# Fitting an antibody to a Bacillus general stress protein

This site on a Bacillus general stress protein poses a mixed chemical problem. Its strands expose nonpolar side chains among charged ones, and a neighbouring helix adds more charges. An antibody Fv must cover the greasy surface while finding partners for the polar groups it takes out of water.

Target: MNRAESIKIGEKSMTLKNLIELYRLCRSAQHQLYICTKKTMCKIKDLLELEMFRMSNREKECLIVIEGKEAETLIRKAKSIVYQTNVQ

Starting Fv: VH: EVQLQQSGPGLVKPSQTLSLTCAISGDSVNGLIIGRNWIRQSPSRGLEWLGRTYYFKRWYNDYAVSVKSRITINPDTSKNQFSLQLNSVTPEDTAVYYCARQAQGLGETDNGHALDVWGQGTMVTVSS VL: QAVVTQPASVSGSPGQSITISCTGTSSNIGGYDYVSWYQQHPGKAPKLIIYEVSKRPSGISYRFSGSKSGNTASLTISGLQAEDEANYYCSSYASGISFGGGTKVTVL

Structure prediction before any mutation:
Amino acid sequence: MNRAESIKIGEKSMTLKNLIELYRLCRSAQHQLYICTKKTMCKIKDLLELEMFRMSNREKECLIVIEGKEAETLIRKAKSIVYQTNVQ
Amino acid sequence: EVQLQQSGPGLVKPSQTLSLTCAISGDSVNGLIIGRNWIRQSPSRGLEWLGRTYYFKRWYNDYAVSVKSRITINPDTSKNQFSLQLNSVTPEDTAVYYCARQAQGLGETDNGHALDVWGQGTMVTVSS
Amino acid sequence: QAVVTQPASVSGSPGQSITISCTGTSSNIGGYDYVSWYQQHPGKAPKLIIYEVSKRPSGISYRFSGSKSGNTASLTISGLQAEDEANYYCSSYASGISFGGGTKVTVL
């Protein structure tokens, strides 16, 4: 019943605001947030790890992975969060 | 160039198990959240998604409700393949079976959940 | 399972534009942007031509375009050519993959 769902996001979408909203979305729903690059798979357990990831990341694109029973629903909300702030 | 090459018998007797294999070249079966899907096609039901397996820390499976009690999809990382087993087949299971890749990885492939690479298809007839 | 519907057939003359509809619900087409279109010639596997509603994979002609409004996605083929004669399937990804029934395109 647990699933893992992902979206690919670019550097412009990796803002502190977006990442905090993603974290809060997952925490409130008891789902696990991961941020994956070609080099690392970072399990985001709290806001400190989220900030450490943001400050250290050099990759231009990442996978946002949400793991849990309702991962499909949450990944859709995550996409809305990320692209609502992405002006093109 | 990712390619999928299917193999397996084209004739299966009722009540037996249908077994097919999809060999992958140009890609790794355990690519991060890359769906390894089976789809079938018949004149009466058209295209029908059967299920998938994908890797993220461990292997996950999702199966269509219509076949969930009879289906198994297994990866084999040593051979870079994945398989379909469908138990207790009937003539209603006669179809062309396809394996397909569901794109979602990092790199050159866009993030779309679409089936971007398909195997050549295997006609499976269920008949006595 | 087939909660998305397509017309059975569409025809057009060479050089014209045609549009194929794919109608679902707010639970699939209306709620997600994971709409794809596949082209299938007789005896061949389906080929992805549009993903995420309107995006073309590398190597797909710009004559193919996609859009969505409400619960309906559309595939438009402009500059219709004989090689476009095939079956076309829409799909949506929501909890699993659902395919439309397919639309046979005939070039007159």

All structures and binding effects here come from computation, not measurement. Each candidate is compared with the parent, the best design so far. Antibody residues are marked heavy or light, and all others are the target's. Numbering is sequential along each chain.

## 1. Heavy Phe56 and Arg58

Heavy Phe56 rests against target Ala4, Tyr34, Cys36, Met41 and Val65, while heavy Arg58 grazes Asn2. What is the verdict on aspartate and glycine, respectively, in their place?

Prediction: Highly detrimental. No reliable pose emerges, so the new contacts are unknown. A carboxylate probably suits this nonpolar patch poorly, though glycine may also loosen the loop.

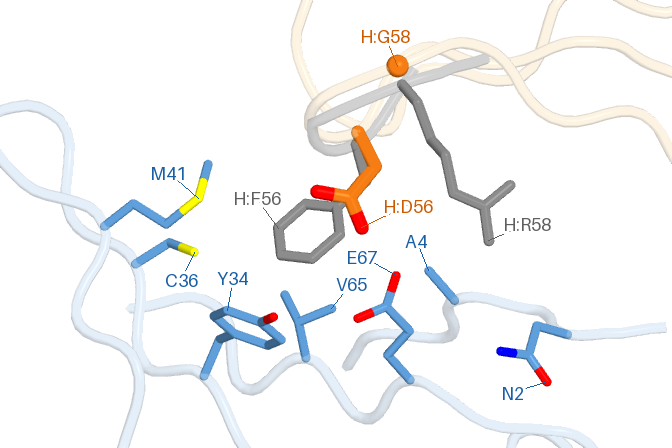
Heavy Asp56 and Gly58 overlaid on the parent's pose near target Tyr34, Met41 and Val65, with old side chains gray, new ones orange and target residues blue. The close-ups each come from a single predicted structure, whose polar contacts are dashed; a bond that most other predictions lack is treated as absent in the text.

## 2. Heavy Leu106 and Gly107

Heavy Leu106 lies against target Thr37, Lys38, Glu61, Cys62 and Leu63; heavy Gly107 skims Lys8, Lys38 and Glu61. Do phenylalanine and asparagine in their place weaken the interaction?

Prediction: No, it tightens, and this candidate becomes the parent. The ring covers the same residues, perhaps more fully. The backbone of heavy Asn107 hydrogen-bonds to target Lys8, and heavy His113 gains a bond to Glu5. Either swap could be responsible.

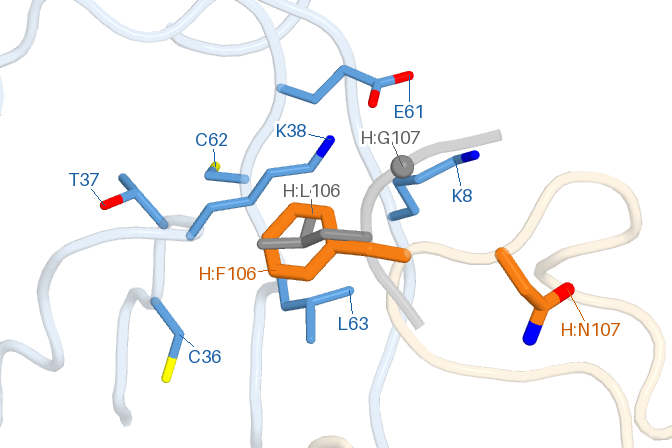
Heavy Phe106 and Asn107 with target Lys8, Thr37, Lys38 and Leu63.

## 3. Heavy Tyr60 and Phe106

Heavy Tyr60 covers target Asn2, Arg3 and Ala4 and hydrogen-bonds to Glu67; heavy Phe106 occupies the patch around Thr37 and Leu63. Any binding benefit from glutamine and methionine in their place?

Prediction: None, they are a major liability. Neither holds a steady contact, the pose shifts, and heavy Tyr54 lets go of target Ala4. Flexible chains may brace the interface less well than rings.

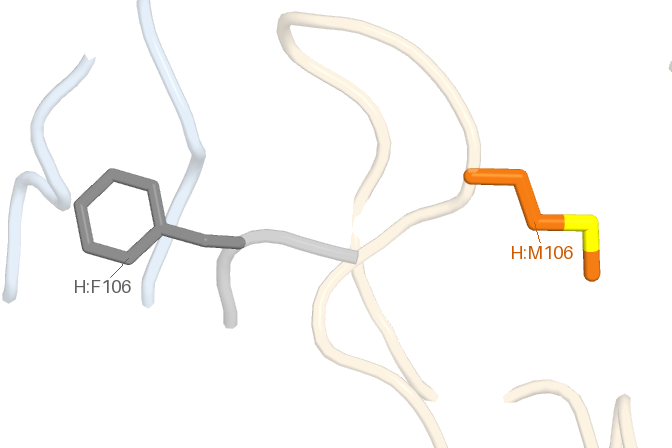
Methionine in place of heavy Phe106, with the parent overlaid on the new pose.

## 4. Heavy Gly105 and Phe106

Heavy Gly105 brushes target Ser6, Lys8 and Leu63, beside the patch under heavy Phe106. With serine and leucine in their place, does the binder become less sticky?

Prediction: Yes, less sticky. Serine only grazes target Lys8, leucine has no stable contact, and heavy Asn107 loses its bond. Leucine does pack here in the starting design, so its fit probably depends on the neighbouring loop residues.

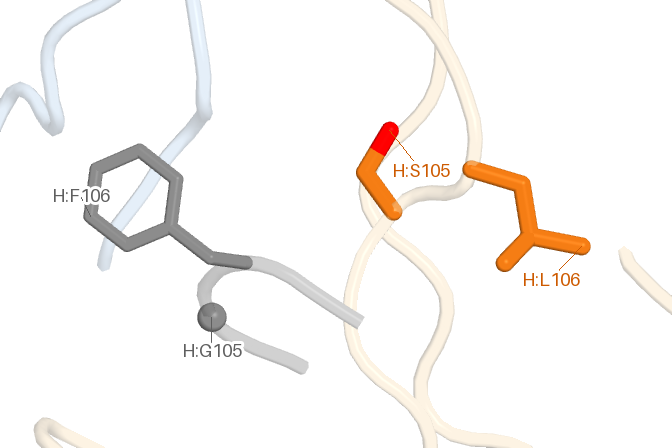
Heavy Ser105 and Leu106, with the parent overlaid on the new pose.

## 5. Heavy Gly105 and Phe106

What is the verdict on tyrosine in place of heavy Gly105, which skims target Leu63, and leucine in place of heavy Phe106, which presses on it?

Prediction: Detrimental. Tyrosine settles against target Lys8 and Leu63, but leucine disengages, and heavy Gln104 and Asn107 lose their bonds to target Ser6 and Lys8. The added packing apparently cannot repay those losses.

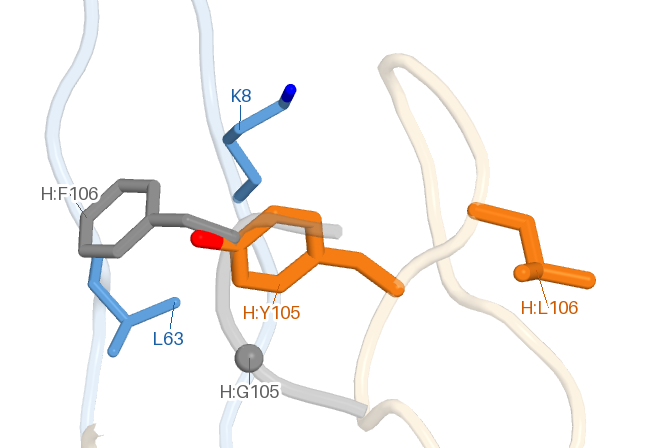
Heavy Tyr105 and Leu106 near target Lys8 and Leu63, with the parent overlaid.

## 6. Heavy Asn61 and Asp110

Heavy Asn61 scarcely reaches target Met1, and heavy Asp110 just brushes Lys8. Do histidine and threonine in their place weaken the interaction?

Prediction: No, it is essentially unaffected, and the parent stays. Histidine still grazes target Met1, and threonine has no lasting contact. Both positions seem peripheral. The salt bridge from heavy Arg52 to target Glu5 disappears without evident cost.

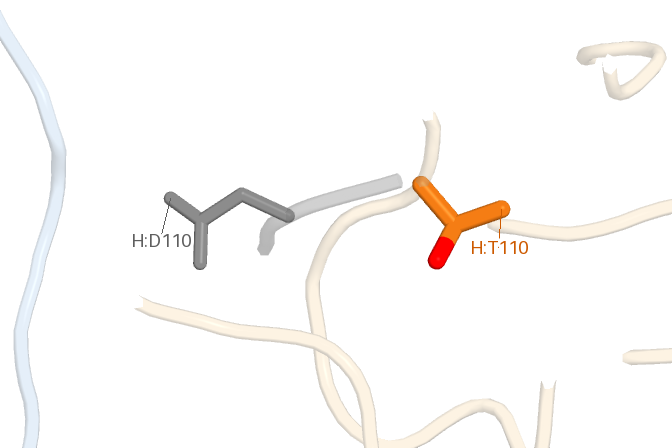
Threonine in place of heavy Asp110, with the parent overlaid on the new pose.

## 7. Heavy Tyr54 and Gly105

Heavy Tyr54 leans on target Ala4 and hydrogen-bonds to its backbone; heavy Gly105 lightly touches Ser6, Lys8 and Leu63. Any benefit from phenylalanine and serine in their place?

Prediction: None, they are a serious liability. Phenylalanine keeps the packing but lacks the bonding hydroxyl. Serine's backbone bonds to target Lys8 as heavy Asn107 releases it. The missing hydroxyl is a plausible cause, though serine may contribute.

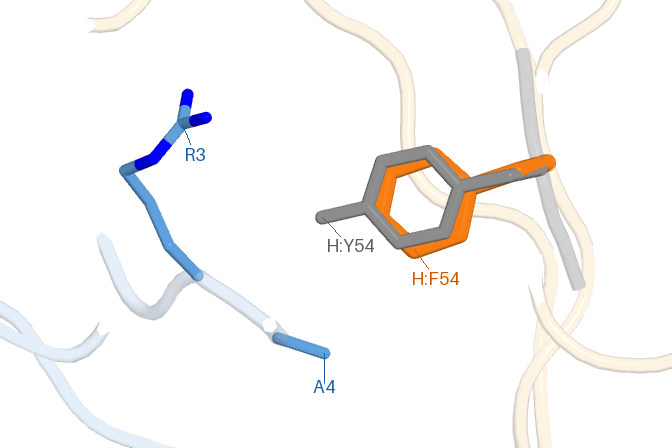
Phenylalanine in place of heavy Tyr54, beside target Arg3 and Ala4.

## 8. Heavy Tyr54 and Phe56

Heavy Tyr54 bonds to target Ala4, and heavy Phe56 covers the patch around Met41 and Val65. With histidine and leucine in their place, is the binder less sticky?

Prediction: Yes, far less sticky. The antibody cannot be placed with confidence. Shrinking both side chains plausibly costs this loop a hydrogen bond and nonpolar coverage together.

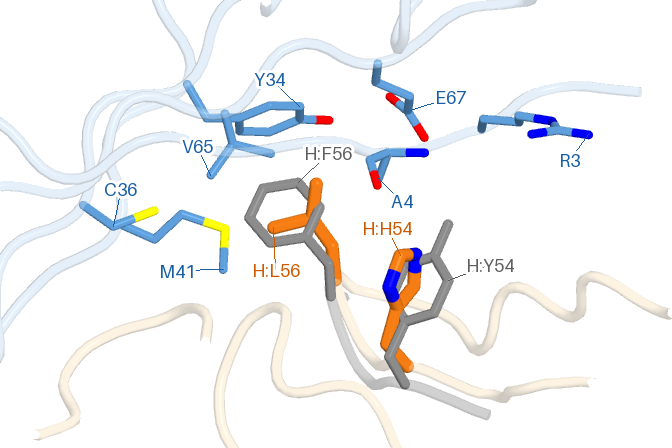
Heavy His54 and Leu56 with target Ala4, Tyr34, Met41 and Val65.

## 9. Heavy Gly105 and Phe106

Heavy Gly105 grazes target Ser6 and Lys8, while heavy Phe106 sits against Thr37 and Leu63. What is the verdict on serine and methionine in their place?

Prediction: Detrimental. Serine merely brushes target Lys8, methionine finds no steady partner, and the loop's bonds to Ser6 and Lys8 break. A new salt bridge from heavy Asp110 to target Lys79 seems too little compensation.

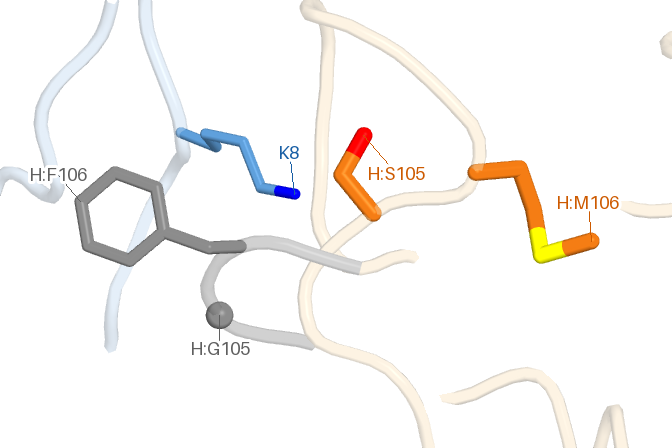
Heavy Ser105 and Met106 near target Lys8, with the parent overlaid.

## 10. Heavy Gln104 and light Gly31

Heavy Gln104 hydrogen-bonds to target Ser6, and the backbone of light Gly31 to Arg76. Do tyrosine and tryptophan in their place weaken the interaction?

Prediction: Yes, greatly. Tyrosine lies against target Ser6 and Ile7 without bonding, while tryptophan keeps the Arg76 bond and adds packing. Heavy Asn107 and Asn111 leave target Lys8. Bulk may be a poor substitute for polar contacts along this strand.

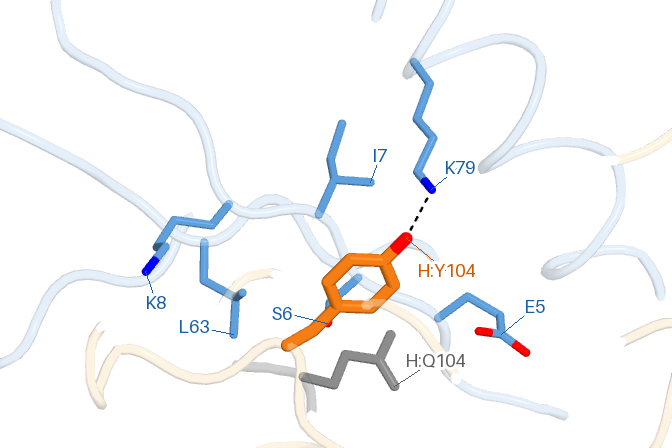
Tyrosine in place of heavy Gln104, near target Ser6, Ile7 and Lys8.

## 11. Heavy Tyr54 and light Tyr93

Heavy Tyr54 holds target Ala4; light Tyr93 hydrogen-bonds to Arg3 and Glu5 and rests on Glu72. Any benefit from lysine and aspartate in their place?

Prediction: None, they are a liability. Lysine keeps the backbone bond to target Ala4 and pairs with Glu5, which heavy Arg52 releases. Aspartate makes no steady contact, probably being too short and repelled by the glutamates.

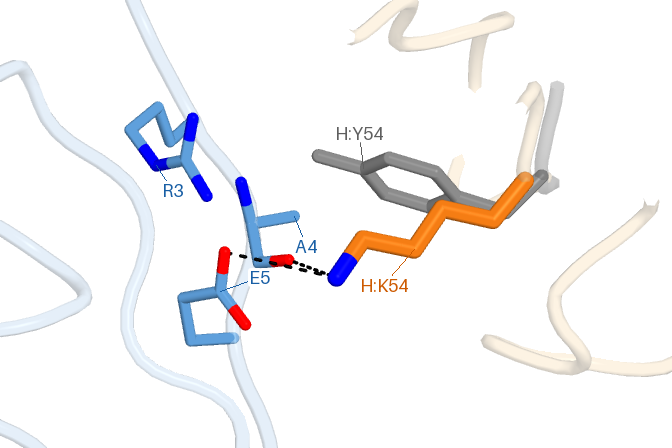
Lysine in place of heavy Tyr54, with target Arg3, Ala4 and Glu5.

## 12. Heavy Phe56 and Phe106

These rings cover the patches around target Val65 and Leu63. With isoleucine in place of both heavy Phe56 and Phe106, does the binder become less sticky?

Prediction: Yes, much less sticky. No dependable pose is found. Isoleucine is also nonpolar, which suggests that size or flatness matters at one or both positions.

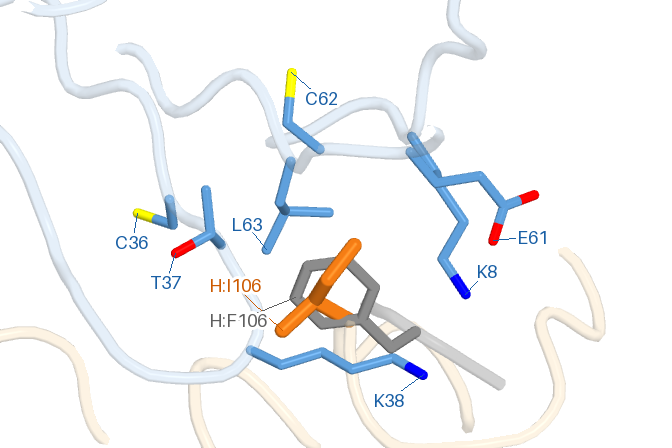
Isoleucine in place of heavy Phe106, with target Thr37, Lys38 and Leu63.

## 13. Heavy Ile33 and light Tyr93

Heavy Ile33 touches target Ser6 and Val65, and light Tyr93 engages Arg3, Glu5 and Glu72. What is the verdict on proline and aspartate in their place?

Prediction: Strongly detrimental. The pose is too uncertain to show contacts. Proline may distort the first heavy loop, while aspartate would again bring negative charge toward the target's glutamates.

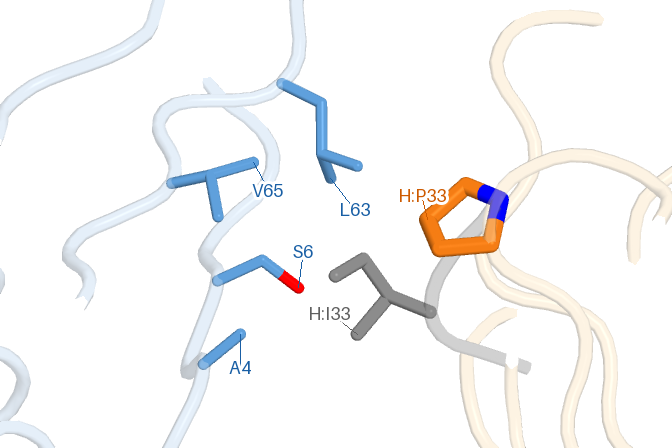
Proline in place of heavy Ile33, with target Ser6 and Val65.

## 14. Heavy Phe56 and light Tyr32

Heavy Phe56 spans the patch around target Val65, and light Tyr32 lies along Arg76. Do leucine and methionine in their place weaken the interaction?

Prediction: Yes, severely. Leucine retains target Tyr34, Met41 and Val65 but misses Ala4 and Cys36. Methionine keeps Arg76 and adds Glu72, so incomplete coverage by leucine is the likelier cause, though it is not isolated.

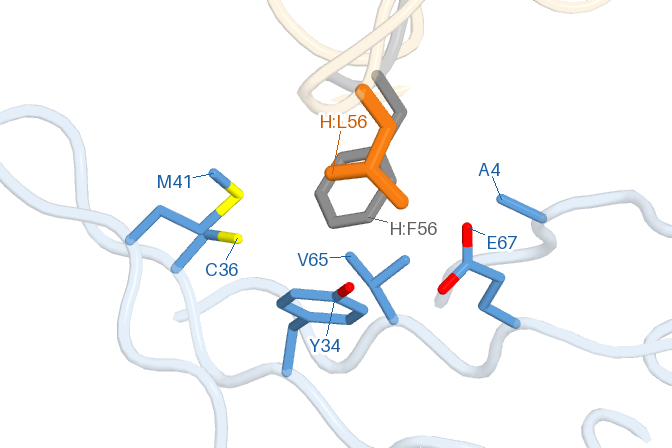
Leucine in place of heavy Phe56, among target Ala4, Tyr34, Cys36 and Val65.

## 15. Heavy Gly105 and Asp110

Heavy Gly105 and Asp110 both make only glancing contact with target Lys8. Any benefit from phenylalanine and isoleucine in their place?

Prediction: None, the penalty is large. Isoleucine reaches target Ile7, but the new ring finds no stable partner. Heavy Gln104 loses its bonds to target Ser6, and heavy Phe106 slips off Thr37, suggesting that the loop rearranges unfavorably.

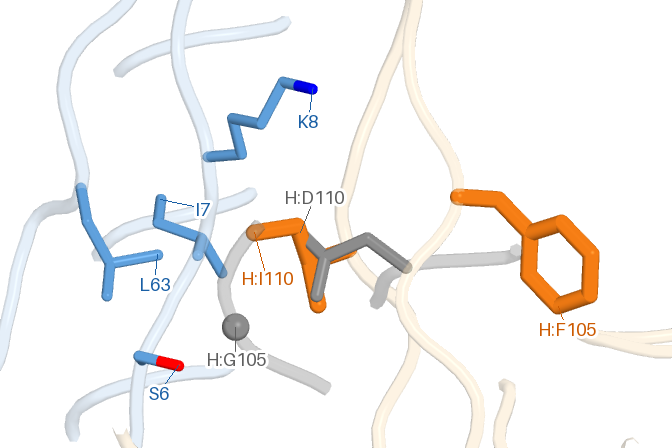
Heavy Phe105 and Ile110 near target Ser6, Ile7 and Lys8, with the parent overlaid.

## 16. Heavy Lys57 and light Tyr34

Heavy Lys57 lies across target Tyr34 and Met41, hydrogen-bonds to that tyrosine and forms a salt bridge with Glu67. Light Tyr34 skims target Ile75 and Lys79. With arginine in place of heavy Lys57 and tryptophan in place of light Tyr34, is the binder less sticky?

Prediction: No, it becomes stickier, and this candidate is the new parent. Arginine preserves lysine's contacts, while tryptophan settles on target Glu72 and Ile75. Better coverage of the helix may explain the gain, but arginine could share the credit.

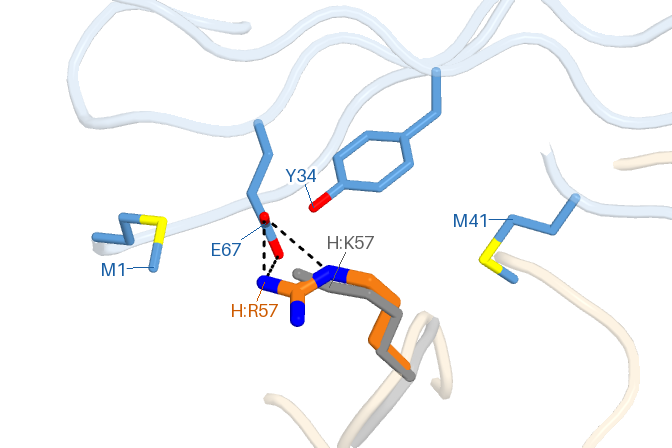
Arginine in place of heavy Lys57, with target Tyr34, Met41 and Glu67.

## 17. Heavy Arg57 and His113

Heavy Arg57 bonds to target Tyr34 and Glu67, and heavy His113 to Glu5. What is the verdict on leucine and glycine in their place?

Prediction: Very detrimental. Leucine still touches target Tyr34 and Met41, but those polar links vanish and glycine holds nothing. Although heavy Arg52 regains Glu5, packing apparently cannot replace the lost bonds.

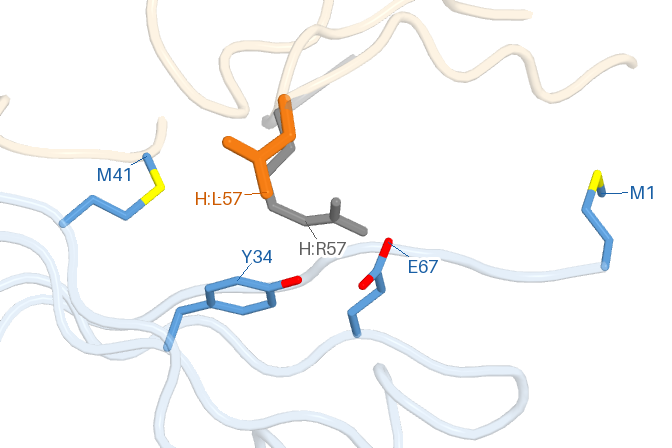
Leucine in place of heavy Arg57, with target Tyr34, Met41 and Glu67.

## 18. Heavy Leu32 and Arg58

Heavy Leu32 brushes target Cys36, Met41 and Leu63, while heavy Arg58 has no lasting contact. Do serine and glycine in their place weaken the interaction?

Prediction: Yes, sharply. Neither new residue steadily touches the target, and the contacts do not explain so large a loss. The original residues might support the shape of their loops.

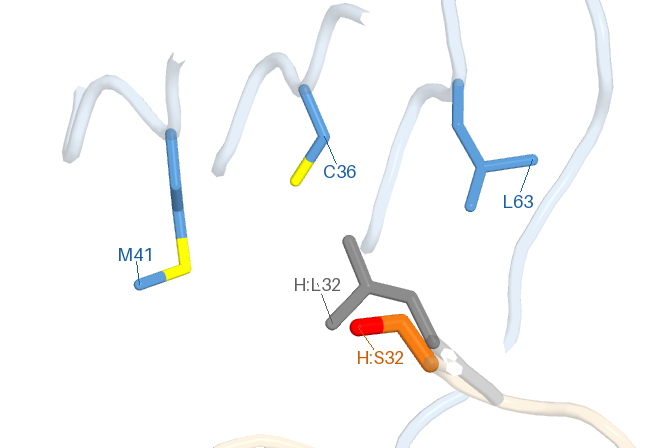
Serine in place of heavy Leu32, near target Cys36, Met41 and Leu63.

## The resulting design

Candidate 16 is the best overall, with far better predicted binding than the start. It carries heavy Arg57, Phe106 and Asn107, together with light Trp34.

Final Fv: VH: EVQLQQSGPGLVKPSQTLSLTCAISGDSVNGLIIGRNWIRQSPSRGLEWLGRTYYFRRWYNDYAVSVKSRITINPDTSKNQFSLQLNSVTPEDTAVYYCARQAQGFNETDNGHALDVWGQGTMVTVSS VL: QAVVTQPASVSGSPGQSITISCTGTSSNIGGYDWVSWYQQHPGKAPKLIIYEVSKRPSGISYRFSGSKSGNTASLTISGLQAEDEANYYCSSYASGISFGGGTKVTVL

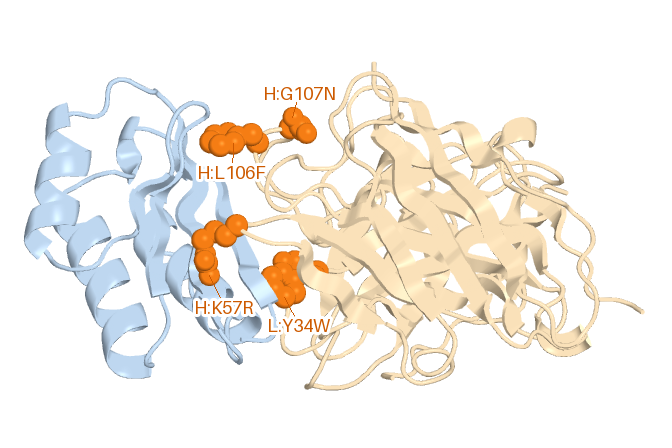
The final complex, with the target pale blue, the binder pale orange and side chains that differ from the start as orange spheres.

## What this target wants

The predictions favor aromatic rings over the target's strands: heavy Phe56 on the patch around Met41 and Val65, heavy Phe106 by Thr37 and Leu63, and heavy Tyr60 along Asn2 to Ala4. On the helix, they favor light Trp34 against target Glu72 and Ile75. Because the swaps come in pairs, each individual role is an inference.

Around the rings, the modelled interface calls for polar partners. These include a donor at heavy position 54 for the backbone of target Ala4, a long positive side chain at heavy 57 for Glu67, hydrogen bonds from heavy Gln104 and His113 to the strand bearing Glu5, and light Tyr93 between target Arg3 and Glu72.

The predictions argue against aliphatic replacements for the two phenylalanines, and against aspartate at heavy 56 or light 93. They also favor keeping heavy Leu32, Ile33, Arg58 and Gly105, since even a residue with little target contact may hold a binding loop in shape.